# A nanobody against a cytochrome c biogenesis protein

Our target is the cytochrome c-type biogenesis protein H Ig-like domain-containing protein from Motiliproteus sp. MSK22-1: MKLAHWLMLPLLMAVTLNIYADSQVEKRSISIDLVLDQSLRQYADKPWVVYVFAKPLDSKVPVASKKLTLNQVPMRVLLEEKNFLLENLTLASVDKVTVAAKVTRHGSPHKTVVGDLLAKSLPIDFTEGANQTIRLVIDKEVD

Our starting nanobody is: QVQLVESGGGLVQPGRSLRLSCAASGYDDPLVWMAWYRQAPGKQRELVASIAYDDDIDYADSVKGRFTISRDNGKNTVYLQMNSLKPEDTAVYYCNVDWPKYWGQGTQVTVSS

A model of the two together, with the target as the first chain:
């Protein structure tokens, strides 16, 4: 009976759509090998706050973040998909992000002042893979 | 589970005062950064006032001298004293802890004749 070929076509389409849907809604992540550059090693033991953010290229609002202290570096930081109540932005909502780190003595994630330490990645494109691994070097001191 | 409970919003006439409160529970990070944001209709959410874990305070230029942020000794309640209110202060005010993560539901402040 030839009816089985017709049922197989809808099932194949459904499986294909489910695979695509799973790929489009798979949780995204960035694994970051966070390190302090040798030029800044005099600060390595400081308990200063480090903010690590993934931000869309054209936005200052991050889609993922972590907070740690400088004396925990070097460490691997995992940024995973988060829901932010403010704008409902996640790693799944944008294809390209940059990762930045800011080391602050005064505790503010927004204000950048003299003595802050900075890191910034090249752009990350999730169309090239849902799970990205990068090295992020804290290598700039704000003067 | 982190919970932020805002209170103190309302409808007031220009020149009057309001005091907003936000109690945070389930949050015990000693490196807490606490802030008030506001969002007027058709505008992006903006930082109004912040207090860092070391008590460093910052204000938006539009509220300096009129608004005062403070925090209790336990660092789990943040306040915004809003004096000399103007119609342009009309917005939903949001409590924030550990930006960009934890937000309150917002409290409406309306300044109108």
């Amino acid at each position: 009976m030839k009816l089985a070929h017709w049922l197989m076509l809808p099932l194949l389409m459904a499986v294909t759509l489910n695979i695509y849907a799973d790929s489009q809604v798979e949780k995204r992540s960035i694994s970051i090998d966070l390190v302090l550059d040798q030029s800044l090693r005099q600060y390595a033991d400081k308990p200063w706050v480090v903010y690590v953010f993934a931000k869309p290229l054209d936005s200052k609002v991050p889609v993922a973040s972590k907070k740690l202290t400088l004396n925990q570096v070097p460490m691997r930081v995992l940024l995973e998909e988060k829901n932010f109540l403010l704008e409902n932005l996640t790693l799944a909502s944008v294809d390209k992000v940059t990762v930045a780190a800011k080391v602050t003595r005064h505790g503010s994630p927004h204000k950048t002042v003299v003595g802050d330490l900075l890191a910034k990645s090249l752009p990350i494109d999730f169309t090239e893979g849902a799970n990205q691994t990068i090295r992020l070097v804290i290598d700039k001191e704000v003067d | 589970q982190v919970q932020l409970v805002e209170s103190g919003g309302g409808l007031v006439q220009p020149g009057r005062s309001l005091r907003l409160s936000c109690a945070a529970s389930g949050y015990d990070d000693p490196l807490v950064w606490m802030a008030w944001y506001r969002q007027a209709p058709g505008k992006q959410r903006e930082l109004v006032a912040s207090i860092a874990y070391d008590d460093d305070i910052d204000y938006a230029d539009s509220v300096k001298g009129r608004f005062t942020i403070s925090r209790d000794n336990g660092k789990n309640t943040v306040y915004l004293q809003m004096n000399s209110l103007k119609p342009e202060d009309t917005a939903v005010y949001y409590c924030n802890v550990d930006w960009p993560k934890y937000w309150g539901q917002g409290t409406q402040v309306t300044v109108s004749s």

The site takes in target strand residues V49, Y51, F53, S65 and K67, and loops carrying P62, L86 and the stretch from R105 to K111. Numbering is sequential, with no antibody scheme, and residues belong to the nanobody unless I say target.

Every structure here is computed, and every binding verdict comes from scoring those predictions, with nothing measured. We compare each mutant with the incumbent, the best design so far.

## CDR1 and CDR2 at the rim

We begin with L31R, Y53E and D56Y, and predicted affinity holds about level. R31 gives up leucine's contacts with target V49 and K67, while E53 only grazes the patch that tyrosine covered. Y56 settles against target H106, and as the pose shifts, D58 pairs with target K111. Gains may offset losses, and we keep the starting design.

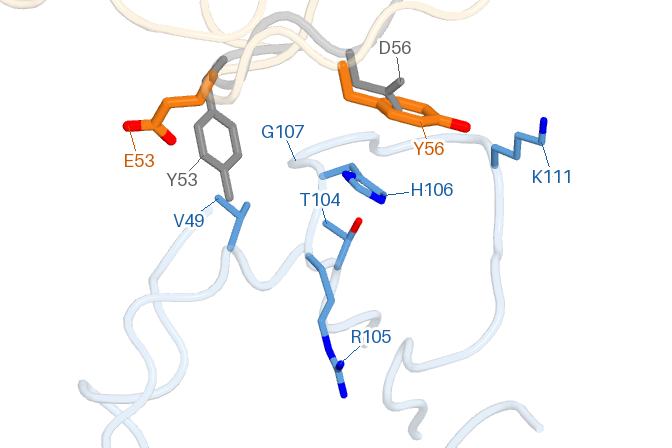
Y53E and D56Y near target V49, H106 and K111, with old side chains gray, new ones orange and target residues blue. These views use one predicted model apiece and draw its polar contacts as dashes; the discussion ignores those that don't recur across predictions.

With Y27D alone, predicted affinity falls. Y27 hydrogen-bonds to target K67, and you might expect aspartate to suit a lysine, but the model cannot place this mutant reliably. Perhaps the shorter side chain cannot reach.

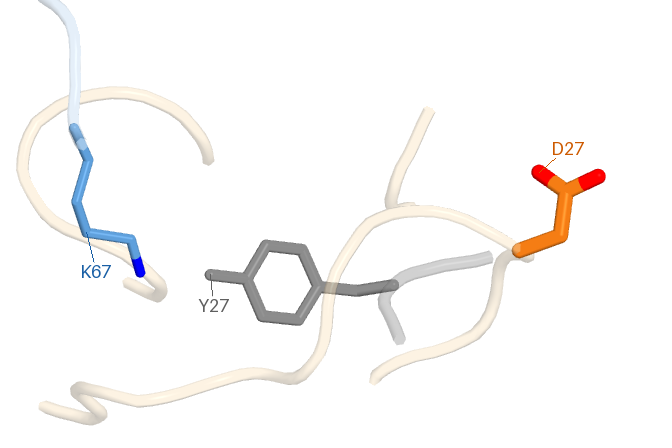
Y27D beside target K67, overlaid on the earlier pose.

Combine Y27T, Y53L and D98E, and the nanobody is less likely to bind, by the model. The original residues hydrogen-bond to target K67, lie along target H106 and G107, and form a salt bridge with target K67, respectively. The new pose is uncertain, and we cannot assign blame.

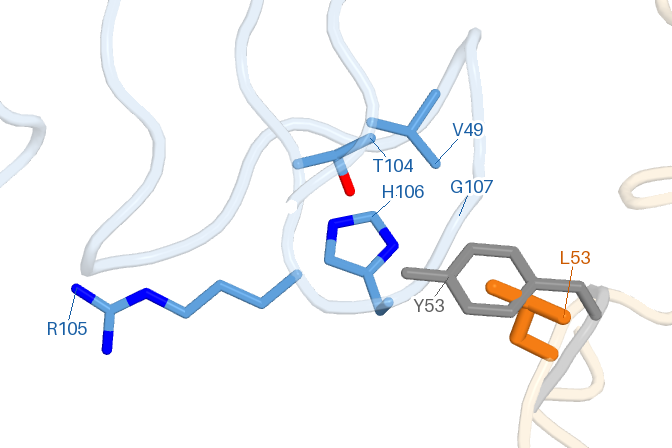
Y53L near target V49, H106 and G107, overlaid on the earlier pose.

Now take Y27L, Y53L and D54E: predicted affinity rises. L27 and E54 drop their predecessors' contacts, so the hydrogen bond from position 27 is dispensable here. L53 rests on target H106 and G107, with a backbone-to-backbone hydrogen bond to that histidine. V32 takes over target V49 from L31, and D58 pairs with target K111, although D29 loses its bridge to target K67. The credit is shared, and all three mutations enter the new incumbent.

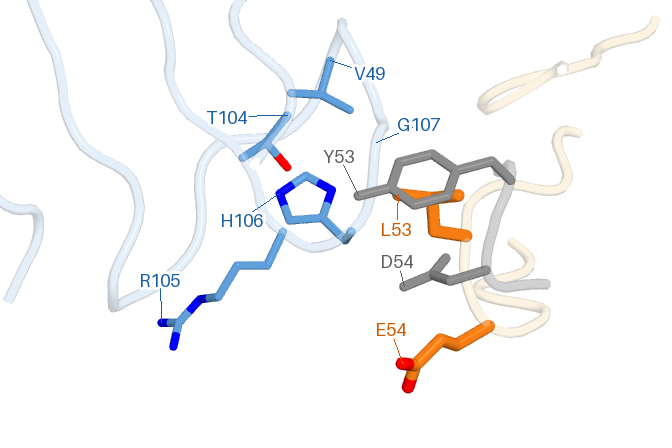
Y53L and D54E near target V49, R105, H106 and G107.

## The central face and CDR3

P30Y, A52P and P100Y together send predicted affinity sharply down. P30 was brushing target K67, A52 sat against target G107, and P100 against target F53, P62 and S65. Larger side chains may crowd these spots, and moving prolines may reshape the loops, but we have no dependable structure to check.

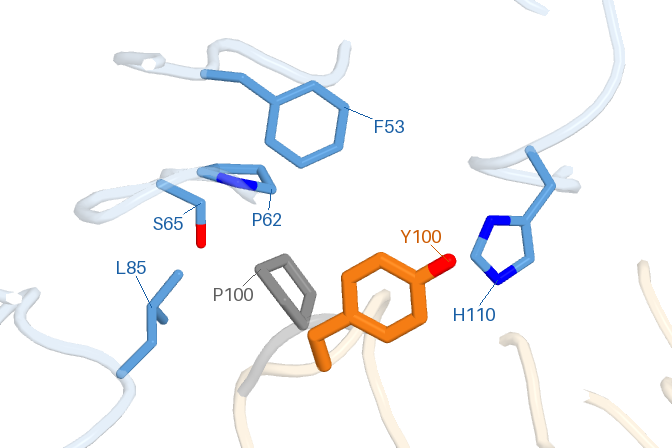
P100Y near target F53, P62 and S65, overlaid on the earlier pose.

The mutant carrying V32S, D98M and K101I is far less likely to bind, by the model. Serine replaces the hydrophobic side chain against target V49, and methionine cannot keep the salt bridge to target K67; K101 was only lightly engaged. Either of the first two could explain it, though the pose is unresolved.

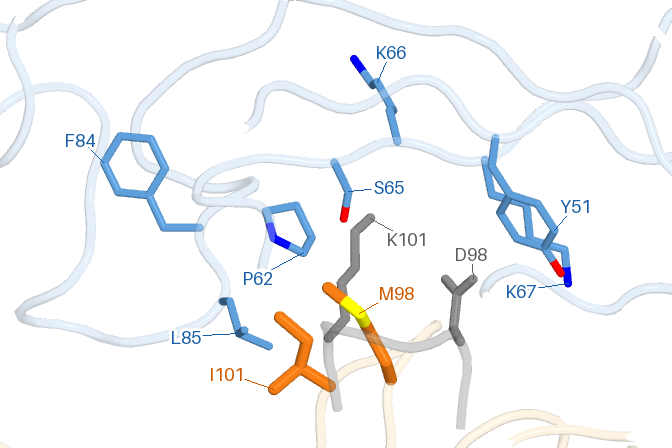
K101I and D98M near target S65, K66, K67 and L85.

What about W33Y? Predicted affinity falls. Tryptophan spans target S108, P109 and H110. Tyrosine keeps the latter two and hydrogen-bonds to the histidine, but leaves the serine, while W99 loses target F53. I infer that the broad ring is worth more here than the added hydrogen bond.

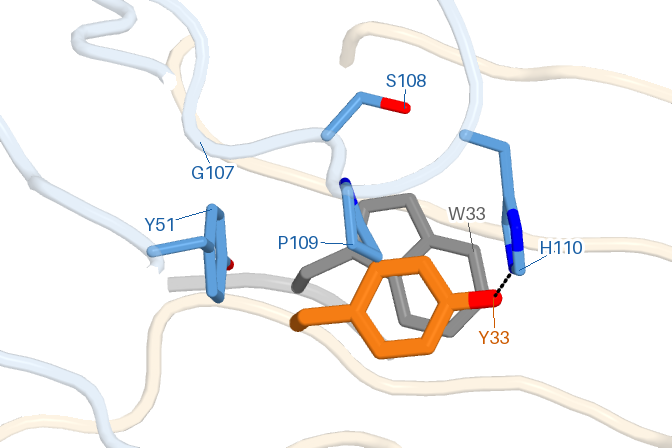
W33Y beside target S108, P109 and H110.

For D98N, the fall in predicted affinity is steep. Aspartate lies against target K67 in a salt bridge. Asparagine has nearly the same shape without the charge, and the model no longer settles on a pose. Because this is a lone mutation, it argues strongly that the charge matters.

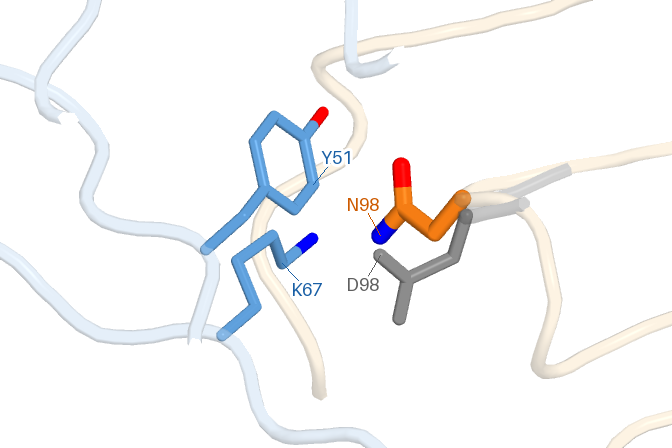
D98N near target Y51 and K67, overlaid on the earlier pose.

Next door, W99S makes binding much less likely, by the model. The tryptophan connects target F53 and P62 with target P109 and H110. We get no trustworthy placement for serine, which presumably is too small and polar to fill that space among the rings.

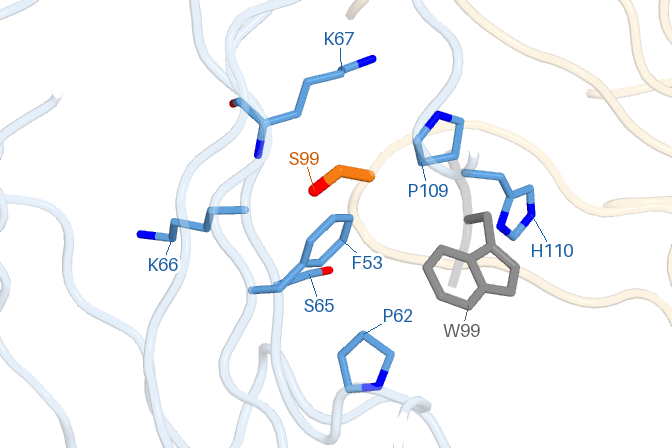
W99S near target F53, P62, P109 and H110, overlaid on the earlier pose.

With V32L, D58Q and D98Y, predicted affinity drops a long way. Leucine adds bulk where valine met target V49, and the other mutations remove the charges paired with target K111 and K67. The pose is in doubt, but given D98N, the change at 98 might suffice.

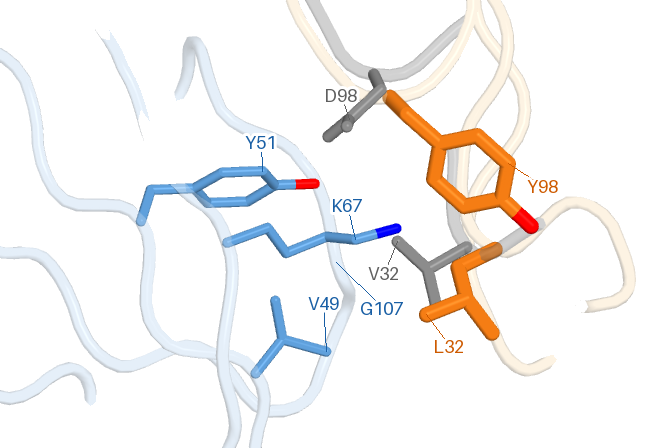
V32L and D98Y near target V49 and K67, overlaid on the earlier pose.

## The histidine-bearing loop and its neighbors

Try W33L, L53Y and P100F, and predicted affinity falls heavily. We shrink the side chain covering target S108 through H110, restore tyrosine beside target H106, and put a large ring where proline met target P62. No reliable complex emerges. Losing W33 is a plausible cause, though it is not isolated.

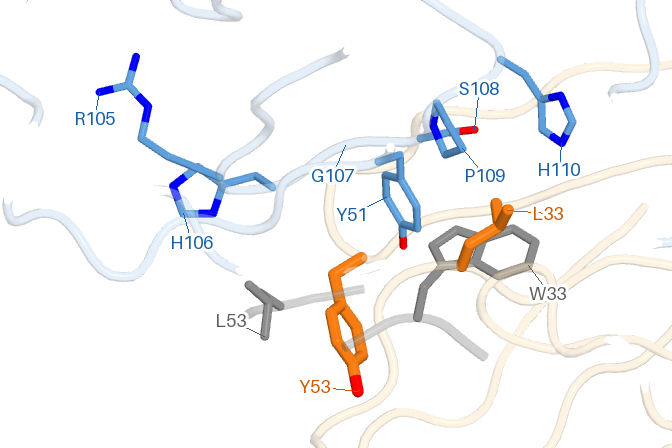
W33L and L53Y along target R105 through H110.

L53M with P100S is more likely to bind, by the model. Curiously, both positions loosen: M53 only skims target H106, and S100 leaves proline's patch to graze target L85. Elsewhere, V32 reaches target G107, and D58 gains a hydrogen bond to target H110 as Y37 loses one. The benefit may be indirect, and we cannot divide it between the mutations. This becomes the incumbent.

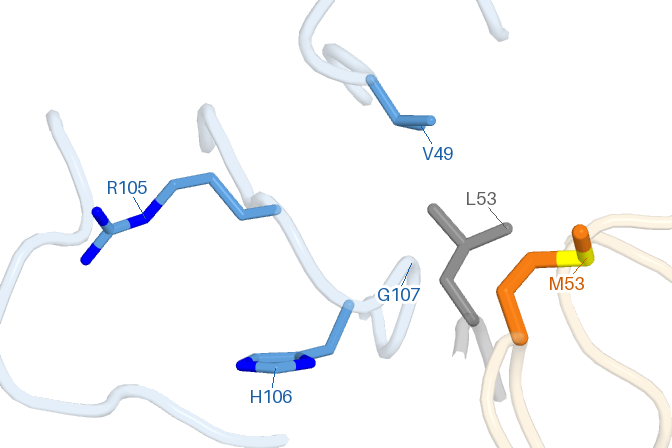
L53M near target V49, H106 and G107.

After D58F and S100N, predicted affinity is far lower. D58 had a hydrogen bond to target H110 and a salt bridge to target K111, and phenylalanine can make neither. S100 hardly touched anything, so I suspect position 58, without a firm pose or a lone mutation to confirm it.

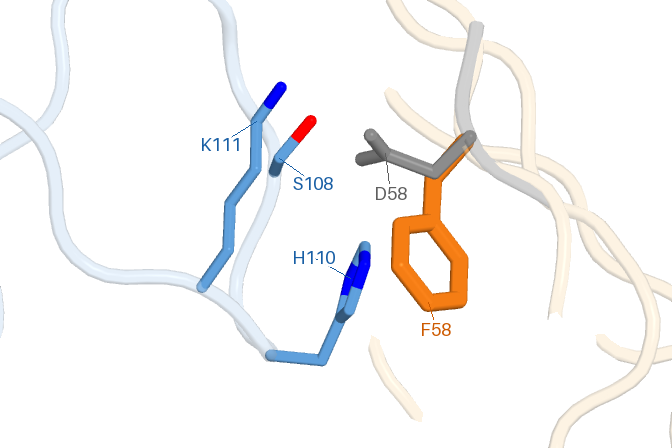
D58F near target S108, H110 and K111, overlaid on the earlier pose.

V32D, S100D and K101E leave the nanobody much less likely to bind, by the model. Acids replace the valine against target V49 and G107, the serine near target L85, and the lysine against target K82. The placement is uncertain, but burying a charge at 32 could be costly, even on a site with several lysines.

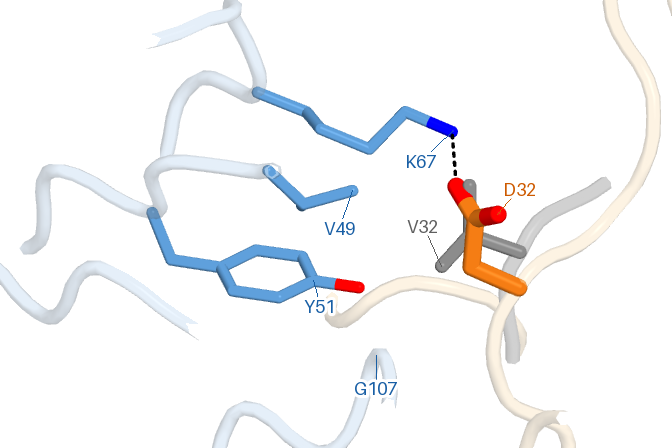
V32D near target V49, Y51, K67 and G107.

Now A52G, and predicted affinity rises. Alanine pressed against target G107; glycine only brushes target H106 and S108. M53 now contacts target G107, while K101 lets go of target K82. Removing the methyl group may let CDR2 fit the target loop more closely. We keep this mutation.

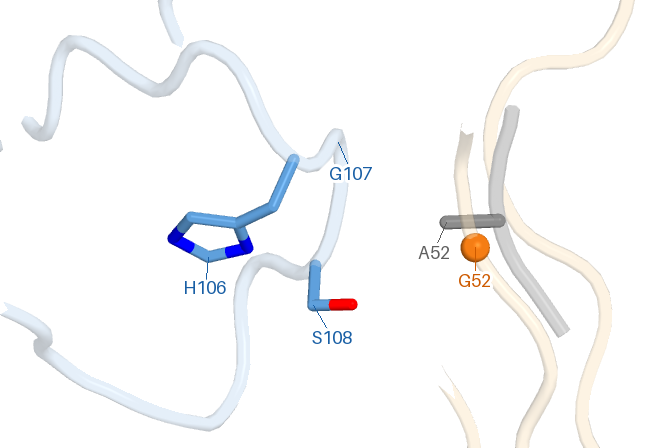
A52G beside target H106, G107 and S108.

## The whole interface

That gives our best design, carrying Y27L, A52G, Y53M, D54E and P100S. Its modelled interface is confident, and its predicted affinity is far above the start: QVQLVESGGGLVQPGRSLRLSCAASGLDDPLVWMAWYRQAPGKQRELVASIGMEDDIDYADSVKGRFTISRDNGKNTVYLQMNSLKPEDTAVYYCNVDWSKYWGQGTQVTVSS

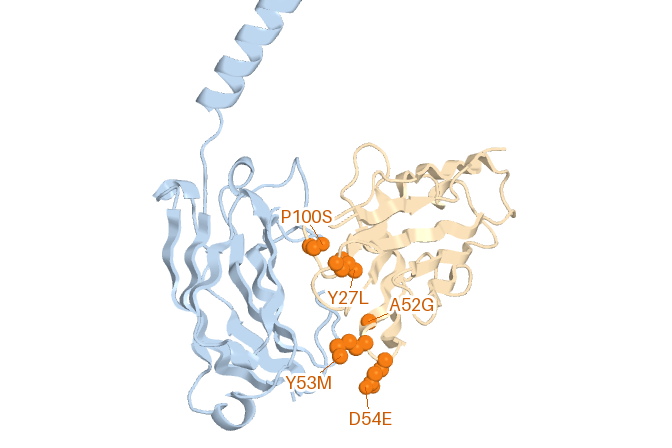
The final complex, with the target pale blue, the nanobody pale orange and side chains that differ from the start as orange spheres.

So what does this target want? The predictions favor tryptophan at 33 across target G107 through H110, tryptophan at 99 between target F53, P62, P109 and H110, and aspartate at 98 against target K67. Lone mutations support each of these, as well as glycine at 52.

With less certainty, they favor valine at 32 against target V49, aspartate at 58 for target H110 and K111, a flexible hydrophobic residue at 53 beside target H106, and a small one at 100. Untested contacts complete the model: D56 pairs with target K111, E46 with target K60, and R45 and W103 lie against target L86.

The predictions advise against shrinking either central tryptophan, neutralizing 98 or putting aspartate at 27. Going by combined mutants only, I would also avoid polar residues at 32, losing the acid at 58, and large rings at 100.